# Editing an antibody against ZapA, one round at a time

The target is the cell division protein ZapA from a Gammaproteobacteria bacterium.

Target sequence: MKIHKLKITIRDREFEFGVPENEYIVFKKAEKRIIELIENMKFPEHQLDNAILNAALGVAKENENLKEKTEELDERVSELTKKIEIFLNQ

Starting antibody, heavy-chain and light-chain variable domains: VH: EVKLLESGGGLVQPGGSQKLSCAASGFTFSLYDMSWVRQAPGKGLEWIGEIQGVFNRRNYTPSLKDKFIISRDNAKNTLYLQMSKVRSEDTALYYCARLSRSKNNYWGQGTTLTVSS VL: DIVMTQAAFSNPVTLGTSASISCRSSKSLVSSSGNTYLYWYLQKPGQSPQLLIYQLSNRASGVPDRFSSSGSGTDFTLRISRVEAEDVGVYYCAQLYEILVTFGGGTKLEIK

Folding the sequences together gives this model.
Amino acid sequence: MKIHKLKITIRDREFEFGVPENEYIVFKKAEKRIIELIENMKFPEHQLDNAILNAALGVAKENENLKEKTEELDERVSELTKKIEIFLNQ
Amino acid sequence: EVKLLESGGGLVQPGGSQKLSCAASGFTFSLYDMSWVRQAPGKGLEWIGEIQGVFNRRNYTPSLKDKFIISRDNAKNTLYLQMSKVRSEDTALYYCARLSRSKNNYWGQGTTLTVSS
Amino acid sequence: DIVMTQAAFSNPVTLGTSASISCRSSKSLVSSSGNTYLYWYLQKPGQSPQLLIYQLSNRASGVPDRFSSSGSGTDFTLRISRVEAEDVGVYYCAQLYEILVTFGGGTKLEIK
Repeated sequence: MKIHKLKITIRDREFEFGVPENEYIVFKKAEKRIIELIENMKFPEHQLDNAILNAALGVAKENENLKEKTEELDERVSELTKKIEIFLNQ
Repeated sequence: EVKLLESGGGLVQPGGSQKLSCAASGFTFSLYDMSWVRQAPGKGLEWIGEIQGVFNRRNYTPSLKDKFIISRDNAKNTLYLQMSKVRSEDTALYYCARLSRSKNNYWGQGTTLTVSS
Repeated sequence: DIVMTQAAFSNPVTLGTSASISCRSSKSLVSSSGNTYLYWYLQKPGQSPQLLIYQLSNRASGVPDRFSSSGSGTDFTLRISRVEAEDVGVYYCAQLYEILVTFGGGTKLEIK
């Protein structure tokens, strides 16, 4: 499995990660989102750690919300499938 | 694509109240800080304030903070501007914006508030 | 608040010639990382503002290279070479150095 270097620059700070080749595109999308969030937050330069934590917490909160919505959708699909099966067996 | 669409403008009497809305789409609204900017007829742009995406903290131009309340409903992807005790000077085109320190800047078309004389 | 100052009108220019628009800030817009948080917007008649320049000198997507911007920490100039009819509008400088965003009063580009 090939490892690609992912270089992230925020202001003049550079961060480097090794990522699997098959996940590189997803990581580039994640990088773009994090940078956009941080650039949207007009934080003072000495508070970069706070800005990164805010971005991480926001994304984690949205992920929890998506998990809940996915569980609700799975329940609705299951109910509709059951109704369709009943209808078709008549 | 990112879209911002303001609504809720119209005619309001002096001393009255009004609430403007901005419908957002094309991005994960709950993650982004959002701004209101207004422009009185024949005048320049005036930043009113912002509301943060994560913690919903509000920041205002100091001279305007007692007049406006910015809020958001992340479930509806909607930004709000509540105005109270409006005066003729509040007649303006009100823009919703997602501002950025880089190139990713987005503005709505604006909604007009007119305070009758 | 950081005050952004512009003249209300540019010196009138002939189509195809160069124009300059000045902006001054009451405080330096240069961050400790060396970025200058100075922005130029164009508002064409009947339209919403559109970003032209971000962080002092970078053109936004789709902005022609006849637009350029330079400056110090407090004195800024937008230059438009070969002015075209479509460049008519009001040019605003803005700072995103602080949380409290401020705009200049706007400079209307005048064509002879």

Every structure and every binding effect described here is computed, not measured at the bench. Residues are numbered straight along each chain as shown, not by an antibody numbering scheme.

## Heavy-chain aspartate in place of Arg101

The first round starts from the antibody above, which is the best design so far. Arg101 sits in CDR-H3, and the edit swaps its long, positive side chain for a short, negative one. What happens to predicted binding?

Result: Predicted affinity decreases sharply, and the edit is dropped. Arg101 lies along target Lys42, its side chain hydrogen-bonds to the backbone of target Phe43, and its own backbone pairs with that of Glu39. One feature looks unfavorable: target Arg11, of like charge, is close by. With aspartate, the model finds no placement it can trust. The likely reason is that the shorter side chain cannot replace arginine's contacts.

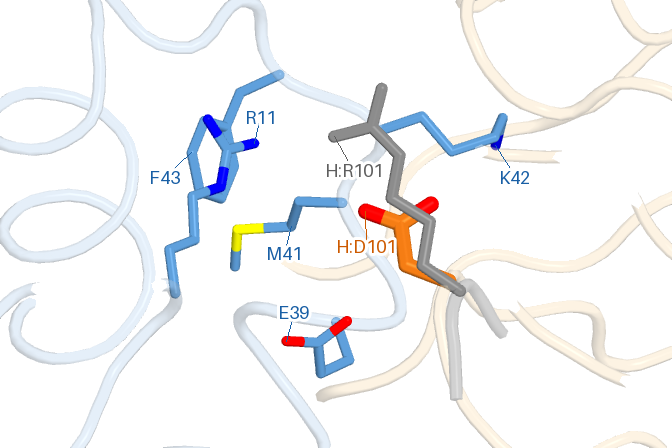
Heavy-chain aspartate in place of Arg101 (old side chain gray, new one orange, target residues blue), laid onto the earlier design's pose near target Arg11, Glu39, Lys42 and Phe43. The close-ups each come from a single predicted structure, whose polar contacts are dashed; the description keeps to bonds found in a majority of the models.

## Heavy-chain glutamate in place of Arg101

Glutamate carries the same negative charge as aspartate on a slightly longer side chain. How does it fare at this CDR-H3 position?

Result: The edit is predicted to be severely damaging, and the best design so far keeps Arg101. The contacts at stake are again those with target Glu39, Lys42 and Phe43, and again no reliable pose emerges. The extra length does not rescue the acid. Both results fit the inference that a long, positive side chain is needed here, even with target Arg11 nearby.

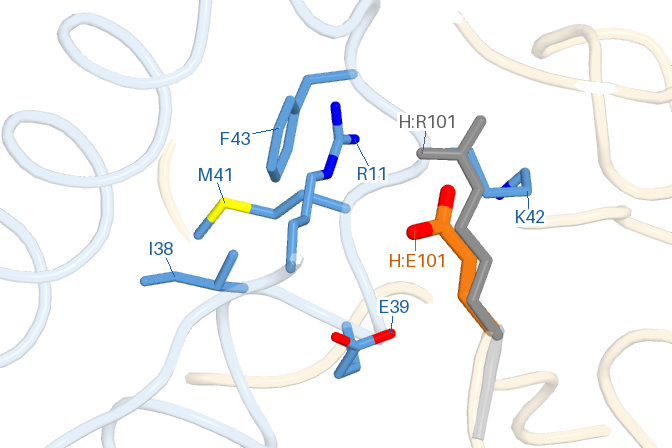
Heavy-chain glutamate in place of Arg101, laid onto the earlier design's pose near target Arg11, Glu39, Lys42 and Phe43.

## Heavy-chain asparagine in place of Ser30

Ser30 is a small polar residue in CDR-H1. Asparagine is also polar and uncharged, but larger. Is the exchange harmless?

Result: No; predicted binding is far weaker, and serine stays. Ser30 hydrogen-bonds to target Glu62. Asparagine could in principle do the same, yet the model loses confidence in how the antibody sits. Since polarity is kept, the added size is the likelier problem.

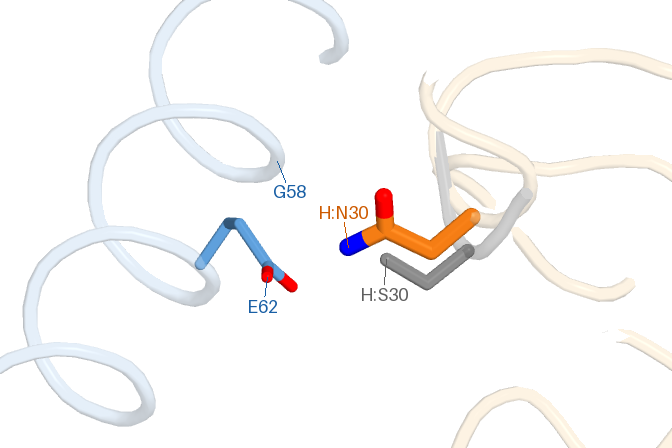
Heavy-chain asparagine in place of Ser30, laid onto the earlier design's pose near target Gly58 and Glu62.

## Light-chain isoleucine in place of Val101

Val101 is in CDR-L3. Isoleucine is just as nonpolar and only one carbon larger. Does the small addition matter?

Result: It is predicted to diminish binding greatly, so valine remains. Val101 rests against target Lys42, and the isoleucine version has no dependable pose. That single contact does not account for so large a drop; a tight fit around valine is a possible explanation, no more.

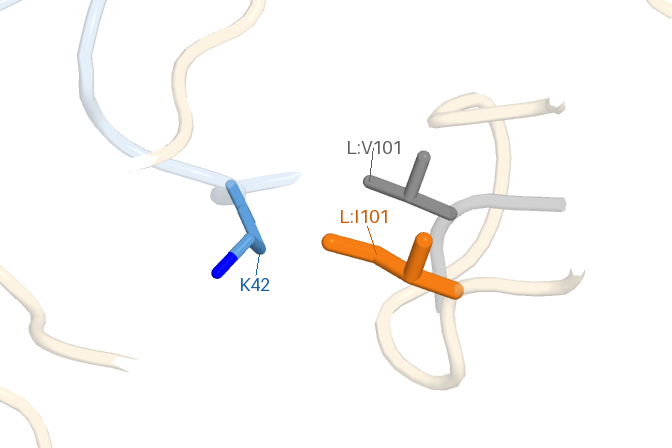
Light-chain isoleucine in place of Val101, near target Lys42.

## Light-chain tryptophan in place of Tyr37

Tyr37 belongs to CDR-L1. The edit keeps an aromatic side chain but makes it bulkier and removes the hydroxyl. What is the effect?

Result: Predicted affinity falls by a wide margin, and the edit is not kept. In the best design so far, Tyr37 only grazes target Glu45, so there is little direct contact to lose. The tryptophan version nevertheless gives no convincing placement, and the contacts do not explain why.

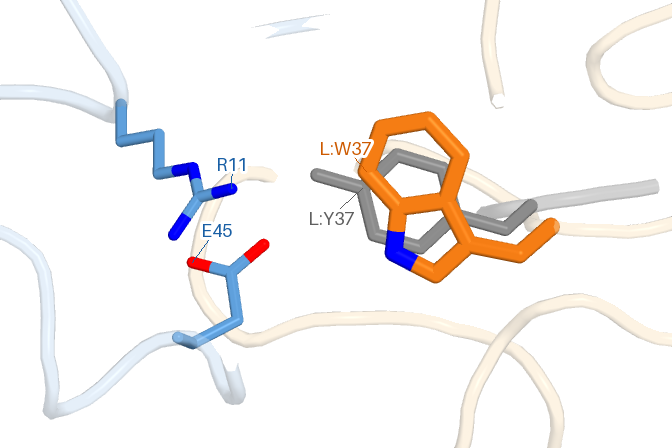
Light-chain tryptophan in place of Tyr37, near target Arg11 and Glu45.

## Heavy-chain aspartate in place of Leu99

Leu99 is a nonpolar residue in CDR-H3. Aspartate is smaller and negatively charged. Can this position accept it?

Result: The edit is predicted to be strongly damaging, and Leu99 is retained. The contact here is a hydrogen bond from the binder's backbone to target Asn40, which does not depend directly on the leucine side chain. With aspartate, the pose is no longer credible. A plausible reason is that a charge suits this spot poorly where a nonpolar side chain had been.

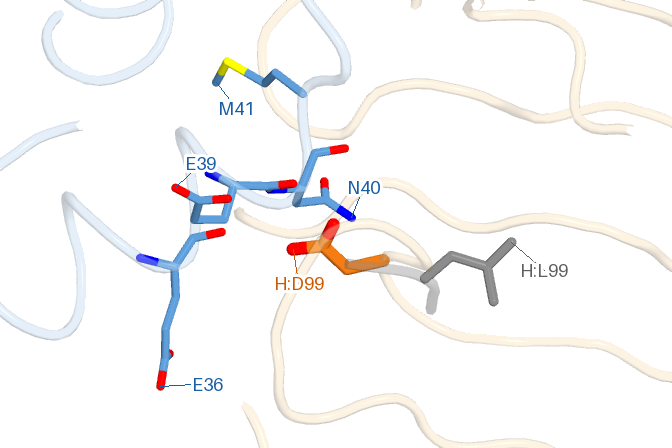
Heavy-chain aspartate in place of Leu99, laid onto the earlier design's pose near target Glu36, Glu39, Asn40 and Met41.

## Heavy-chain valine in place of Tyr32

Tyr32 lies in CDR-H1. Valine is nonpolar, much smaller, and has neither a ring nor a hydroxyl. How much does that cost, if anything?

Result: A great deal: predicted binding is far weaker, and the best design so far is unchanged. Tyr32 hydrogen-bonds to target Glu36 and lies against Glu36, Leu37 and Asn40. Valine cannot form the side-chain hydrogen bond and covers less surface, which probably explains why the model cannot place this variant securely.

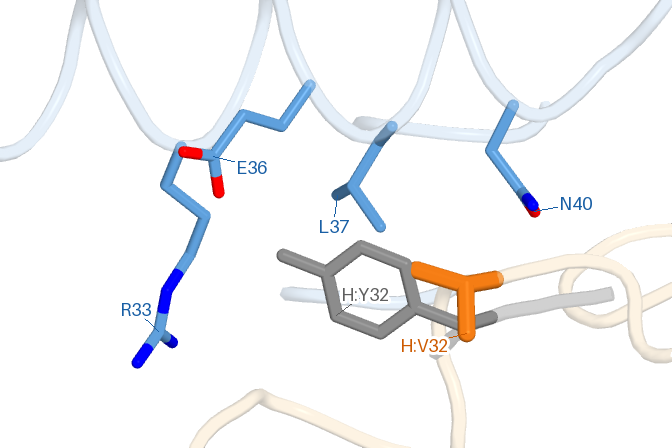
Heavy-chain valine in place of Tyr32, laid onto the earlier design's pose near target Arg33, Glu36, Leu37 and Asn40.

## Light-chain lysine in place of Ile99

Ile99 is a nonpolar residue in CDR-L3. Lysine brings length and a positive charge. Does this round move the prediction?

Result: Hardly at all. The edit is predicted to be tolerated, with affinity about the same, but it brings no gain and is not carried forward. Ile99 touches target Lys42 only lightly, and so does the new lysine. With so slight a contact, the like charges probably have little influence.

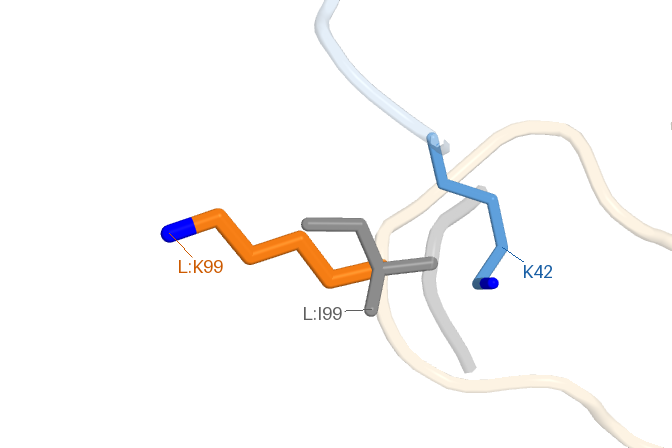
Light-chain lysine in place of Ile99, near target Lys42.

## Heavy-chain lysine in place of Ser30 and tryptophan in place of Tyr32

Two CDR-H1 edits come together. One puts a long, positive side chain at position 30; the other exchanges one aromatic residue for a larger one at position 32. What does the pair do?

Result: The pair is predicted to be very damaging, and neither edit is kept. Ser30 had its hydrogen bond to target Glu62, and Tyr32 its hydrogen bond to Glu36 plus packing on Glu36, Leu37 and Asn40. Lysine might be expected to attract Glu62, yet no trustworthy pose results. Tryptophan keeps an aromatic surface but lacks tyrosine's hydroxyl, a possible weakness. The round cannot divide the blame.

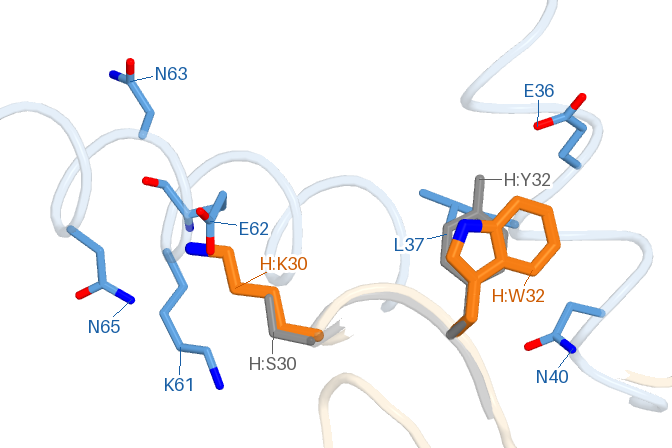
Heavy-chain lysine in place of Ser30 and tryptophan in place of Tyr32, laid onto the earlier design's pose near target Glu36, Leu37, Asn40 and Glu62.

## Light-chain asparagine in place of Ser31 and serine in place of Val101

Here CDR-L1 gains a larger polar residue, while CDR-L3 exchanges a nonpolar side chain for a small polar one. Does the light chain benefit?

Result: Predicted affinity decreases, though less drastically than in most of the losing rounds so far, and both edits are dropped. Ser31 hydrogen-bonds to target Glu45 and rests on it; Val101 lies against Lys42. Neither contact can be confirmed in the variant, whose pose is uncertain. Serine offers less nonpolar surface than valine, which may contribute, but the two effects are not separated.

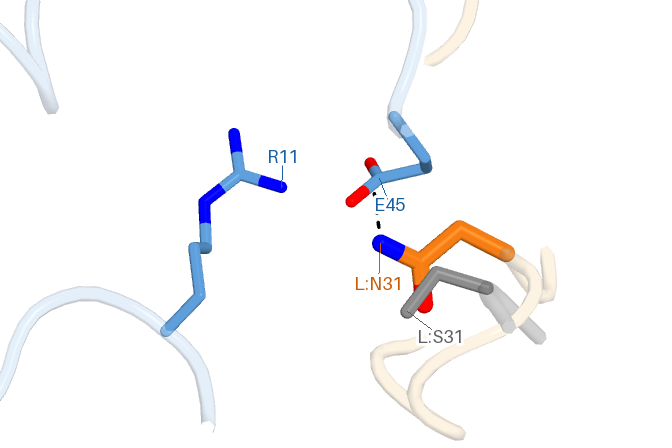
Light-chain asparagine in place of Ser31, near target Arg11 and Glu45.

## Heavy-chain isoleucine in place of Leu31 and light-chain glutamate in place of Tyr37

The CDR-H1 edit only reshapes a nonpolar side chain. The CDR-L1 edit replaces an aromatic residue with an acid. What follows?

Result: Predicted binding is much weaker, and the best design so far stands. Leu31 packs on target Leu37, Gly58 and Val59, while Tyr37 merely brushes Glu45. The combined variant has no firm pose. An acid near Glu45 could suffer from like-charge repulsion, but the isoleucine may also contribute.

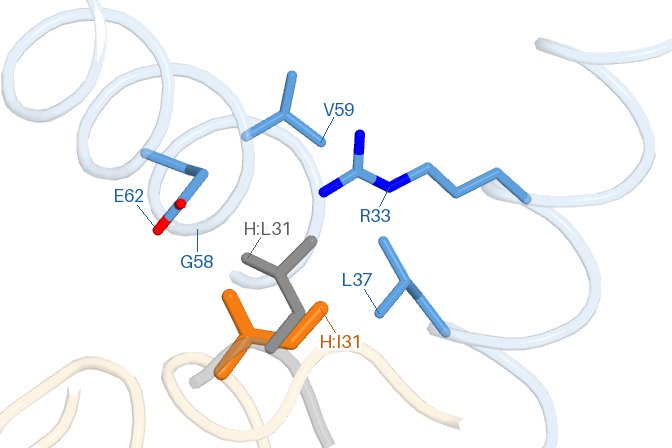
Heavy-chain isoleucine in place of Leu31, near target Leu37, Gly58, Val59 and Glu62.

## Heavy-chain tryptophan in place of Asp33 and light-chain glycine in place of Ile99

In CDR-H1, a small acid gives way to a large aromatic residue. In CDR-L3, a nonpolar side chain is removed altogether. Does the pair help or hurt?

Result: It helps. Predicted affinity increases, and both edits are carried forward in a new best design so far. Position 33 keeps its backbone hydrogen bond to target Asn40 and its packing there, and tryptophan also reaches Met41. Gly99 now forms a backbone-to-backbone hydrogen bond with Lys42.

Elsewhere, heavy-chain Gln52 gains a hydrogen bond to Asn54, light-chain Asn35 gains one to Glu45, and light-chain Tyr37 packs on Glu45; heavy-chain Phe55 loses its contact with Asn54. Tryptophan's larger surface is a likely contributor, but the round does not show which edit matters more.

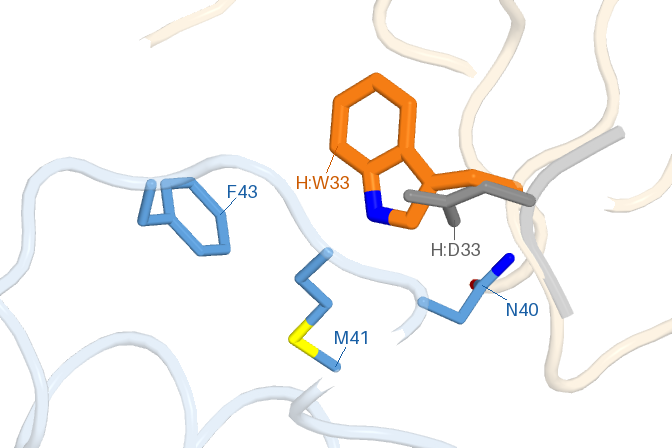
Heavy-chain tryptophan in place of Asp33, near target Asn40, Met41 and Phe43.

## Light-chain arginine in place of Glu98

Glu98 is the CDR-L3 neighbor of the new glycine. Arginine reverses its charge and adds length. Is that acceptable?

Result: The edit is predicted to diminish binding severely, and Glu98 stays. In the best design so far it packs on target Pro44. Arginine could also lie against a proline, so this contact alone does not explain the failure to find a reliable pose. The reversed charge is a possible cause.

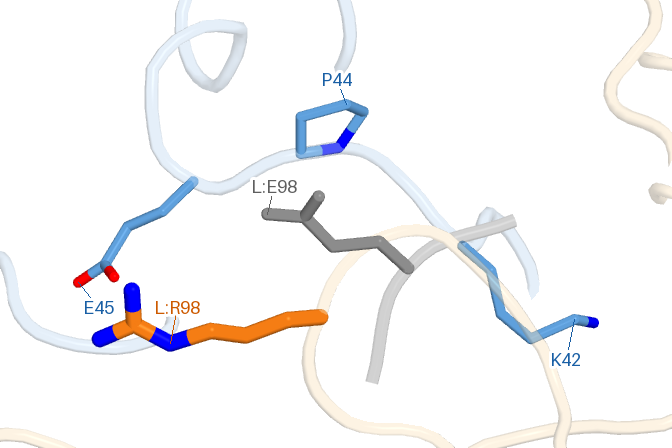
Light-chain arginine in place of Glu98, near target Lys42, Pro44 and Glu45.

## Heavy-chain methionine in place of Leu31 and glycine in place of Phe55

Methionine keeps position 31 in CDR-H1 nonpolar but more flexible. Glycine strips the aromatic side chain from position 55 in CDR-H2. How does the pair perform?

Result: Poorly: predicted affinity drops steeply, and neither edit is kept. Leu31 now packs on target Leu37, Gly58, Val59 and Glu62, and Phe55 on Leu57. Glycine has no side chain with which to cover Leu57, a likely part of the loss. Methionine's share remains unknown, and the variant's pose is unsettled.

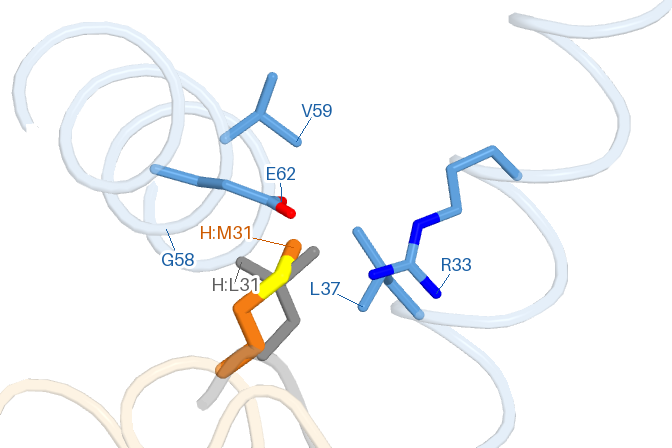
Heavy-chain methionine in place of Leu31, near target Leu37, Gly58, Val59 and Glu62.

## Heavy-chain valine in place of Ser100 and light-chain arginine in place of Gly99

One edit makes a small polar CDR-H3 residue nonpolar. The other puts a long, positive side chain where CDR-L3 now has glycine. What does the model make of them?

Result: Predicted binding is far weaker, and both positions stay as they were. The Ser100 side chain hydrogen-bonds to the backbone of target Glu39, which valine's side chain cannot do. Gly99 pairs backbone to backbone with Lys42, and arginine would add a like charge there. Either change could contribute to the loss of a credible pose.

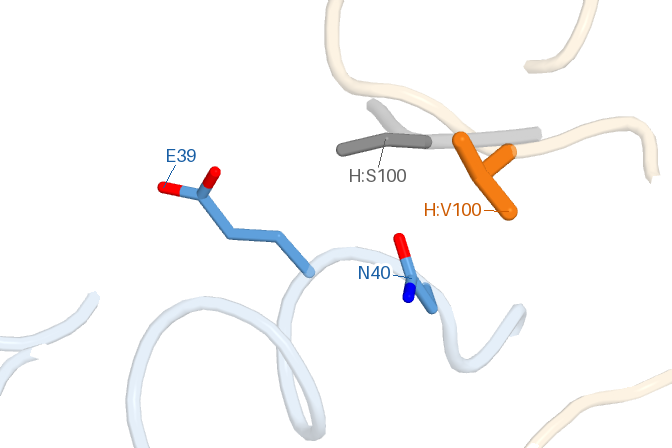
Heavy-chain valine in place of Ser100, near target Glu39 and Asn40.

## Light-chain isoleucine in place of Glu98

This edit gives CDR-L3 a nonpolar side chain at position 98 instead of a negative one. Would that suit the site?

Result: Apparently not; the edit is predicted to be highly damaging, and glutamate remains. Isoleucine should be able to pack on target Pro44 as glutamate does, yet no dependable placement appears. As with arginine, the negative charge is lost, which may matter, though the recorded contact does not show how.

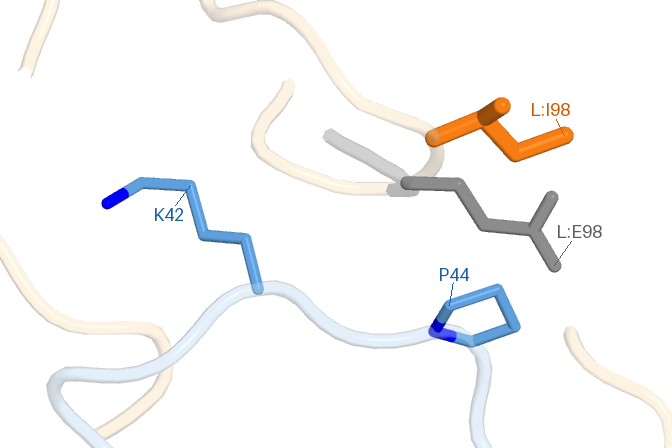
Light-chain isoleucine in place of Glu98, laid onto the earlier design's pose near target Lys42 and Pro44.

## Heavy-chain asparagine in place of Ser100 and light-chain glycine in place of Glu98

Asparagine keeps position 100 in CDR-H3 polar but enlarges it. Glycine removes the side chain at position 98 in CDR-L3. Can the interface absorb both?

Result: The pair is predicted to cut affinity heavily, and it is not carried forward. At stake are Ser100's hydrogen bond to the backbone of target Glu39 and Glu98's packing on Pro44. Glycine cannot supply that side-chain packing, a probable part of the loss. Asparagine's effect is not isolated, and the pose is again doubtful.

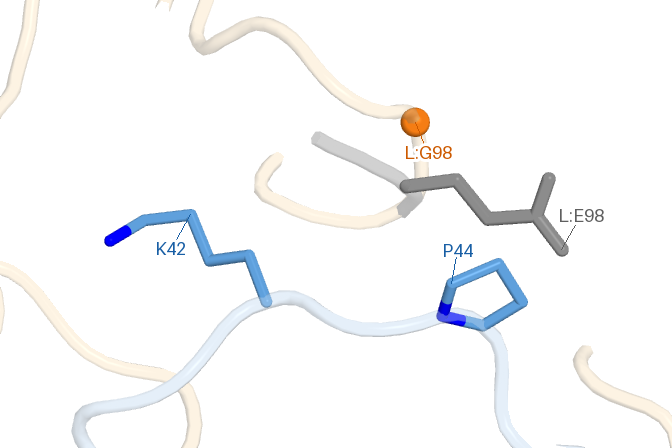
Light-chain glycine in place of Glu98, laid onto the earlier design's pose near target Lys42 and Pro44.

## Heavy-chain glutamate in place of Lys103

Lys103 is a positively charged residue in CDR-H3, and the edit reverses its charge. What changes?

Result: Predicted affinity increases, and the edit is carried forward. Neither the lysine nor the glutamate keeps a lasting contact with the target, so any benefit must be indirect. Heavy-chain Phe55 regains packing on target Asn54, and light-chain Tyr37 gains a hydrogen bond to Arg11 while giving up its packing on Glu45. Light-chain Asn35 loses its hydrogen bond to Glu45. These mixed shifts do not clearly explain the gain.

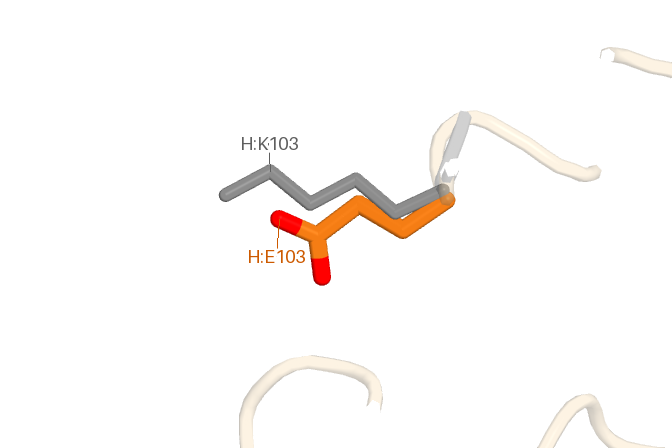
Heavy-chain glutamate in place of Lys103, with no target residue close enough to be drawn.

## The best design overall

The design from this last round is the best overall, with predicted affinity far above that of the starting antibody. It carries three edits: heavy-chain tryptophan in place of Asp33, heavy-chain glutamate in place of Lys103, and light-chain glycine in place of Ile99. The model is moderately confident in its interface.

Final antibody, heavy-chain and light-chain variable domains: VH: EVKLLESGGGLVQPGGSQKLSCAASGFTFSLYWMSWVRQAPGKGLEWIGEIQGVFNRRNYTPSLKDKFIISRDNAKNTLYLQMSKVRSEDTALYYCARLSRSENNYWGQGTTLTVSS VL: DIVMTQAAFSNPVTLGTSASISCRSSKSLVSSSGNTYLYWYLQKPGQSPQLLIYQLSNRASGVPDRFSSSGSGTDFTLRISRVEAEDVGVYYCAQLYEGLVTFGGGTKLEIK

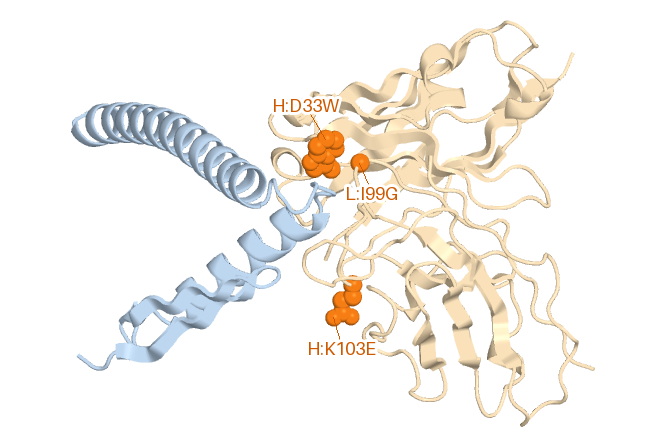
The whole final complex, with the target pale blue, the binder pale orange, and the side chains that differ from the start shown as orange spheres.

## What this target wants from a binder

The predictions favor a CDR-H1 that combines polar and nonpolar contacts. Position 30 favors a small serine beside target Glu62; asparagine alone is damaging. Position 32 favors tyrosine, which offers both a ring and a hydroxyl to the surface around Glu36. Leucine at 31 suits the patch formed by Leu37, Gly58 and Val59, though its replacements were tried only alongside other edits. Tryptophan at 33 is promising over Asn40 and Met41, with credit shared with light-chain Gly99.

In CDR-H3, the predictions favor arginine at 101 and disfavor acids there and at 99. That is no general rule against acids: glutamate is advantageous at 103, away from direct contact. Serine at 100 looks worth keeping, but this is less certain because both replacements came in pairs.

On the light chain, valine at 101 and glutamate at 98 are best left alone. Position 99 is more permissive: lysine is tolerated in place of isoleucine, and glycine is part of a winning pair. Tyrosine at 37 also appears important, for reasons the contacts only partly reveal.

The broader lesson is to avoid judging an edit by charge or similarity alone. Arg101 is favored despite nearby Arg11, and even valine to isoleucine is predicted to be costly.